Designing an antibody Fv against a DUF2958 domain-containing protein from Bacteroidota

Target sequence: MKLYTQAQYEQLIKNGQNRGKDHYPVIKLFMPGTGCTWLITELDPEEPDLAFGLCDLGMGFPELGYVSLDEISSVKTRWGLGVERDLHFEAKYPISVYASAARSRDCITEDDTILSRFLKKKPPGCTPS

Starting Fv, with VH and VL each numbered sequentially: VH: QVQLQQSGADLVRPGASVKLSCTASGFPFTSFFMHWVKQRPEQGLEWIGRILMYNGKTKYAPKFQDKATLTADTSSNTAYLQLSSLTSEDTAVYYCGRGHGMRSWGQGTTLTVSS VL: DIVMTQSQKLMSTSVGDRVSITCKASQIVNTKVAWYQQKPGQSPKPLIYLASLRHTGVPDRFTGSGSGTDFTLTINNVQSDDLADYFCLQNLELPQTFGAGTKLELK

All structures here are predicted, and every effect on binding is computed from them rather than measured.

1. Is the VL N30H variant predicted to bind more strongly or more weakly than the starting design? Result: More strongly, so it becomes the best design so far. In CDR-L1, asparagine and histidine both rest against target Gly20. The flat ring may cover this exposed backbone better, but the contacts show no difference.

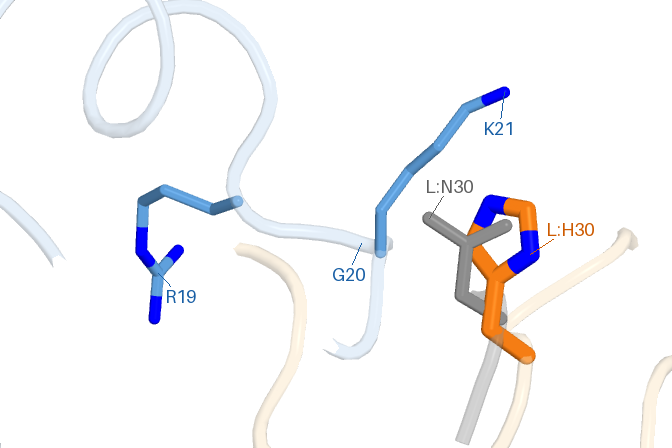
VL N30H beside target Arg19, Gly20 and Lys21, with the old side chain gray, the new one orange and the target blue. These views use one predicted model apiece and draw its polar contacts as dashes; a bond that most other predictions lack is treated as absent in the text.

2. What happens to predicted binding with VH P28Y and N55L? Result: It drops sharply, and both mutations are discarded. Pro28 in CDR-H1 lies against target Leu57, and Asn55 in CDR-H2 hydrogen-bonds to target Glu47. The variant has no reliable pose. Tyrosine gives up proline's rigidity and leucine's side chain cannot hydrogen-bond, so either could be responsible.

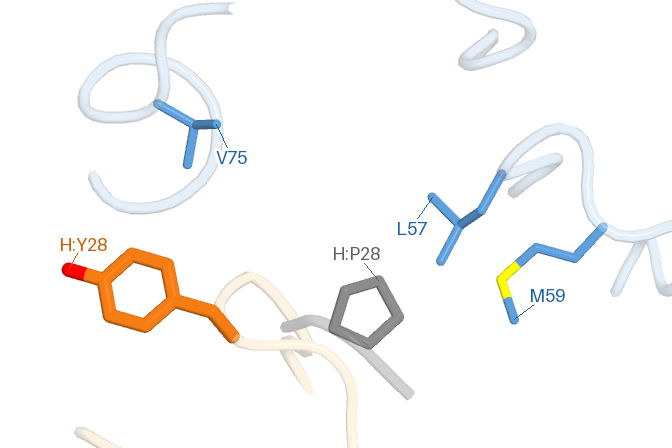
VH P28Y laid onto the earlier design's pose, near target Leu57, Met59 and Val75.

3. Should I expect VH S31M with VL T56A to leave binding intact, or change it? Result: Expect a large change for the worse, so neither is kept. VH Ser31 nestles against target Val67 and Ser68, hydrogen-bonding to the Ser68 backbone and to Glu71, while VL Thr56 in CDR-L2 touches target Phe61. The variant cannot be placed with confidence. Methionine lacks a hydroxyl and may crowd this polar spot, though the alanine could also contribute.

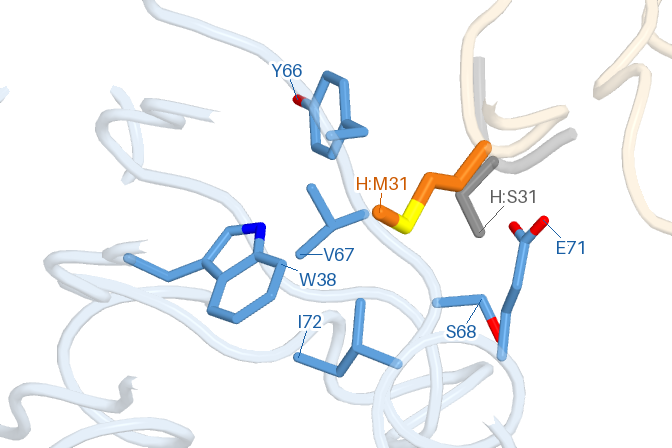
VH S31M among target Trp38, Tyr66, Val67, Ser68, Glu71 and Ile72.

4. Any predicted binding penalty from VH S31R and R98K with VL L92S? Result: Yes, a heavy one, and all three are dropped. Besides Ser31, this design alters VH Arg98 in CDR-H3, which forms a salt bridge with target Glu63, and VL Leu92 in CDR-L3, which leans on target Arg19. No dependable pose emerges. Arginine's charge might suit target Glu71, but it is probably too long for the serine's space. The blame cannot be divided among the three.

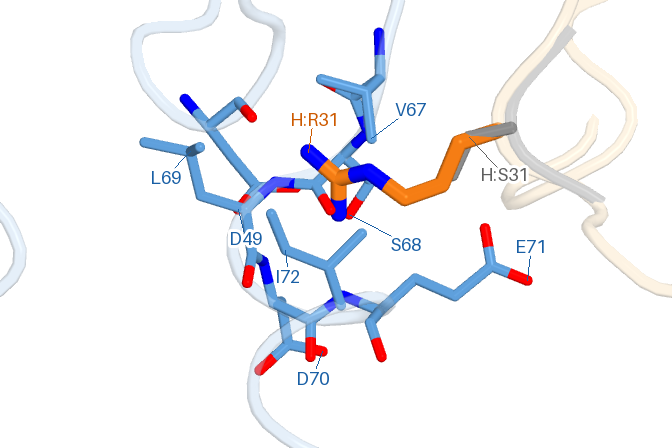
VH S31R laid onto the earlier design's pose, near target Asp49, Val67, Ser68, Asp70 and Glu71.

5. Is the variant with VH N55S and VL H30E a stronger or weaker predicted binder than the best design so far? Result: Much weaker, and it is set aside. The Fv's placement becomes uncertain. Serine may be too short to reach target Glu47 as Asn55 does, and glutamate swaps the ring over target Gly20 for a negative charge. Either may matter.

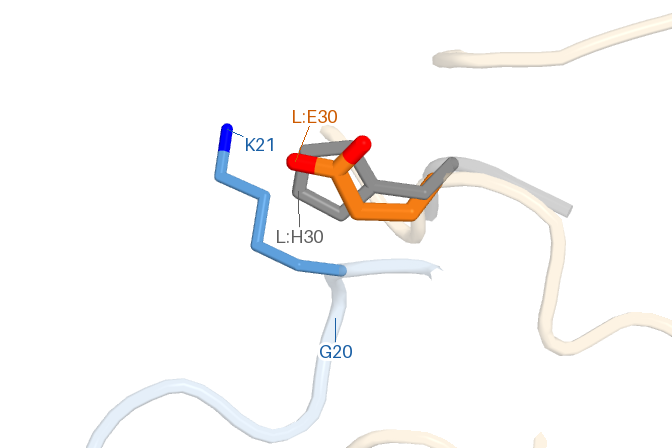
VL H30E beside target Gly20 and Lys21.

6. What happens to binding with VH S31H and Y54F? Result: It likely falls a long way, so neither stays. Tyr54 in CDR-H2 lies against target Ser68 and Glu71, the same patch that Ser31 grips. Both mutations remove a hydroxyl there, and no trustworthy pose remains. Methionine, arginine and histidine at VH 31 all accompany large losses, suggesting a need for a small side chain, although none is tested alone.

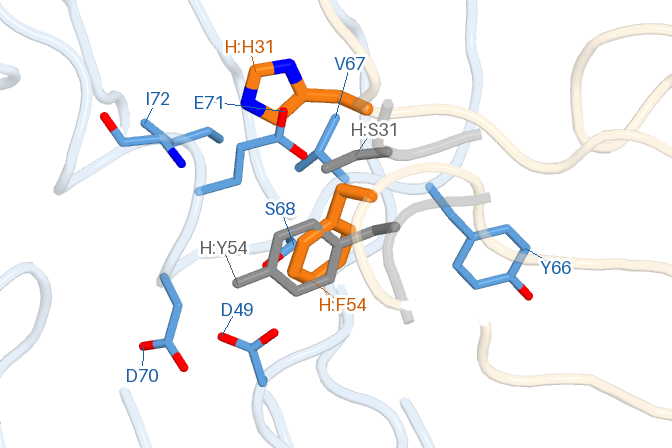
VH S31H and Y54F near target Asp49, Ser68, Asp70 and Glu71.

7. Should I expect VH Y54R with K57R to preserve binding, or change it? Result: The prediction is far worse, and both are rejected. Tyr54 packs against target Ser68 and Glu71, and Lys57 forms a salt bridge with target Glu47. Arginines look plausible on this acidic surface, yet the model finds no convincing pose. Shape may matter here as much as charge.

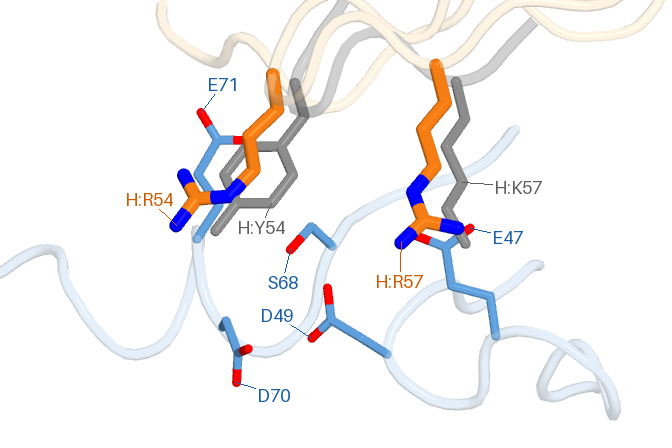
VH Y54R and K57R near target Glu47, Asp49, Ser68, Asp70 and Glu71.

8. Any predicted binding penalty from VH F27M with VL R54Q and L92Y? Result: None; it is a large bonus, and all three carry forward. VH Met27 gives up phenylalanine's contact with target Leu57, while VH Val2 gains one with target Phe61. VL Gln54 hydrogen-bonds to and packs against target Arg103, where arginine made a backbone hydrogen bond, so removing the charge may ease repulsion. VL Tyr92 keeps the packing and backbone hydrogen bond with target Arg19, and aromatic rings often pair well with arginine. No single mutation can be credited.

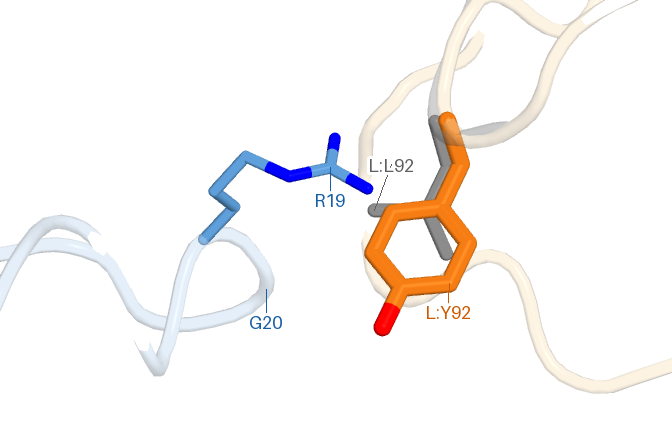
VL L92Y beside target Arg19 and Gly20.

9. Is the VH P28S, T30V and F33W variant a stronger or weaker predicted binder than the best design so far? Result: Far weaker, so it is abandoned. Pro28 covers target Leu57 and Met59, Thr30 hydrogen-bonds to target Glu71, and Phe33 sits against target Leu50 and Tyr66. The variant has no well-defined pose. A looser CDR-H1, a missing hydroxyl or an oversized ring could each explain this.

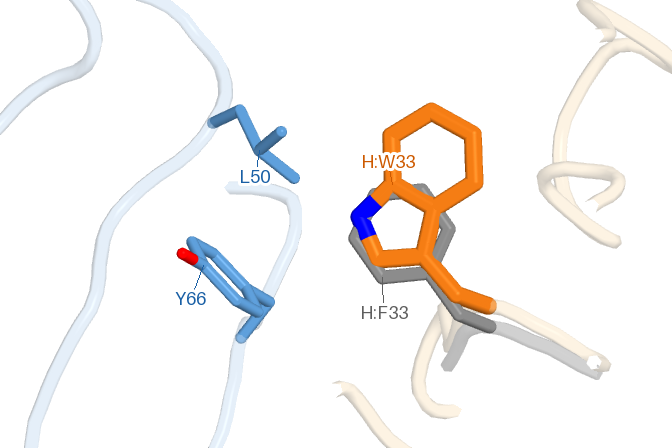
VH F33W laid onto the earlier design's pose, beside target Leu50 and Tyr66.

10. What happens to binding with VH F29L and VL T56Q and Y92D? Result: It likely drops steeply, and none is retained. VH Phe29 contacts target Trp38, Leu57, Glu71 and Ile72, whereas leucine reaches only Trp38 and Val75. VL Gln56 gains packing with target Phe61 and a hydrogen bond to Asp106, and VL Asp92 trades packing on target Arg19 for a salt bridge. Elsewhere, VH Ser31 stops packing on target Ser68, and the hydrogen bonds from VH Asn55 to target Glu47 and VL Lys32 to target Arg19 disappear. The new polar contacts apparently cannot offset these losses.

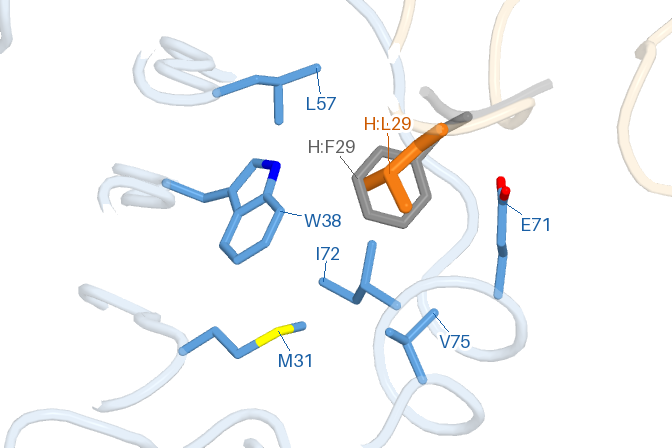
VH F29L among target Met31, Trp38, Leu57, Glu71, Ile72 and Val75.

11. Should I expect VH G26Y with T30S to leave binding intact, or change it? Result: Expect a change for the better, and both are kept. Gly26 grazes target Met59 and Phe61, while Tyr26 only grazes Met59. Ser30 keeps the backbone hydrogen bond to target Glu71 but loses the side-chain one. VH Met27 now meets target Phe61, while VH Ser31's packing on target Ser68 and VH Asn55's bond to target Glu47 lapse. These contacts do not readily explain the gain.

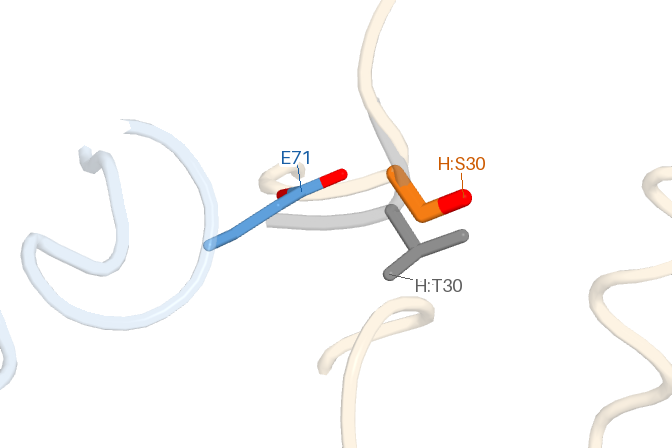
VH T30S beside target Glu71.

12. Any predicted binding penalty from VH L52F with VL T56D? Result: None; binding is expected to improve, and both carry forward. In CDR-H2, Leu52 only brushes target Leu50, whereas phenylalanine packs against Leu50 and Ser68, perhaps filling a gap. VH Asn55 regains target Glu47, and VH Met27 leaves target Phe61. VL Thr56 skims target Arg103, while aspartate sits near the like-charged target Asp106. The ring is the more obvious explanation, but it is not tested alone.

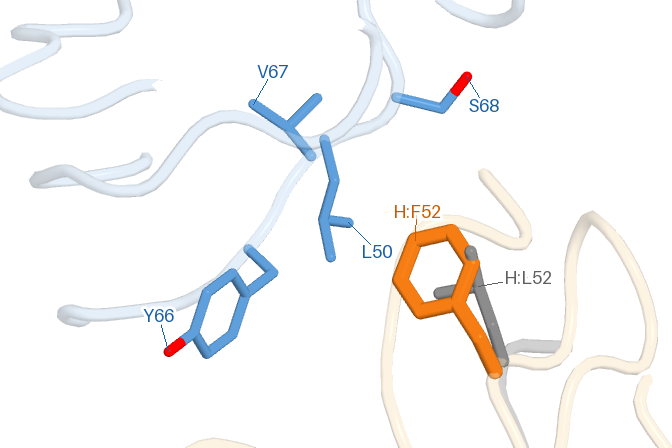
VH L52F near target Leu50, Tyr66, Val67 and Ser68.

13. Is the VH S30T variant a stronger or weaker predicted binder than the best design so far? Result: Neither; it is about on par, so Ser30 stays. Threonine restores the side-chain hydrogen bond to target Glu71, and VH Met27 touches target Phe61 again, without evident benefit. This hints that the gain in design 11 owes more to G26Y than to T30S.

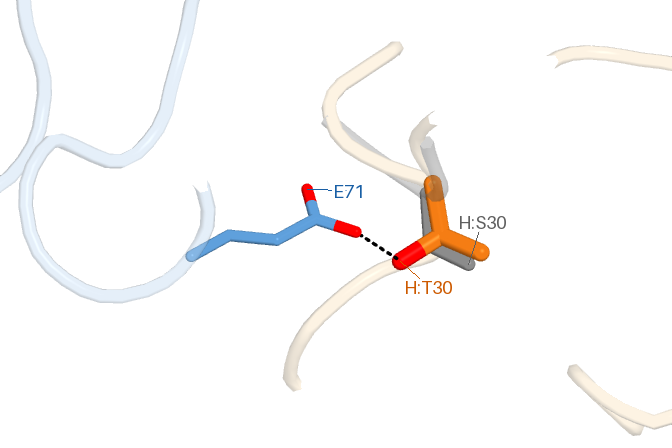
VH S30T beside target Glu71.

14. What happens to binding with VL H30E and D56T? Result: It likely goes down, and neither is adopted. Glu30 still lies against target Gly20, and Thr56 removes the like-charge pairing with target Asp106, only skimming Arg103. However, VL Tyr49 loses target Leu64, VL Leu53 loses target Ser96, and VL Tyr92 loses its backbone hydrogen bond to target Arg19. VL seems to sit less snugly, though either mutation could be the cause.

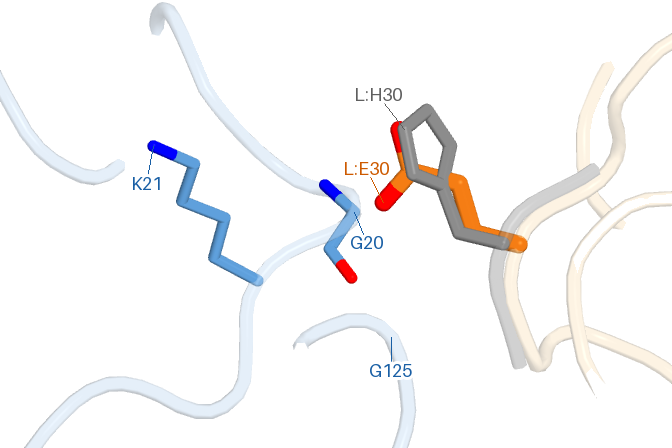
VL H30E near target Gly20, Lys21 and Gly125.

The best overall is design 12, with a confidently modelled interface and far better predicted binding than the start. It carries VH G26Y, F27M, T30S and L52F, and VL N30H, R54Q, T56D and L92Y.

Final sequence: VH: QVQLQQSGADLVRPGASVKLSCTASYMPFSSFFMHWVKQRPEQGLEWIGRIFMYNGKTKYAPKFQDKATLTADTSSNTAYLQLSSLTSEDTAVYYCGRGHGMRSWGQGTTLTVSS VL: DIVMTQSQKLMSTSVGDRVSITCKASQIVHTKVAWYQQKPGQSPKPLIYLASLQHDGVPDRFTGSGSGTDFTLTINNVQSDDLADYFCLQNYELPQTFGAGTKLELK

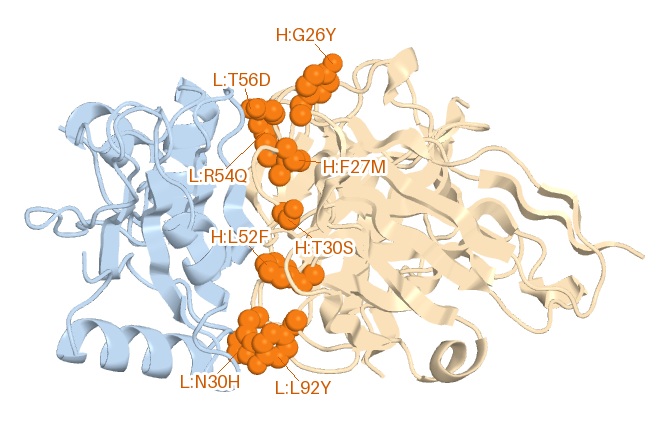
The final complex, with the target pale blue, the Fv pale orange and side chains that differ from the start as orange spheres.

What does this target want from a binder? The predictions favor a close-fitting CDR-H1: rigid Pro28 on target Leu57 and Met59, aromatic Phe29 in the hydrophobic patch around target Trp38, serine or threonine at VH 30, small polar Ser31 at target Ser68 and Glu71, and Phe33 on target Tyr66. They also favor rings at VH 52 and 54 around target Ser68, VH Asn55 and Lys57 facing target Glu47, and VH Arg98 paired with target Glu63. In VL, the preferred combination has His30 and Tyr92 at target Gly20 and Arg19, Tyr49 and Leu50 on target Leu64, and neutral Gln54 by target Arg103.

The predictions argue against bulk at VH 31, a smaller side chain at VH 29, and trading rings for charges at VH 54, VL 30 or VL 92, even where a salt bridge looks possible. Most of these preferences come from combined mutations, so they are firmer as a set than one by one.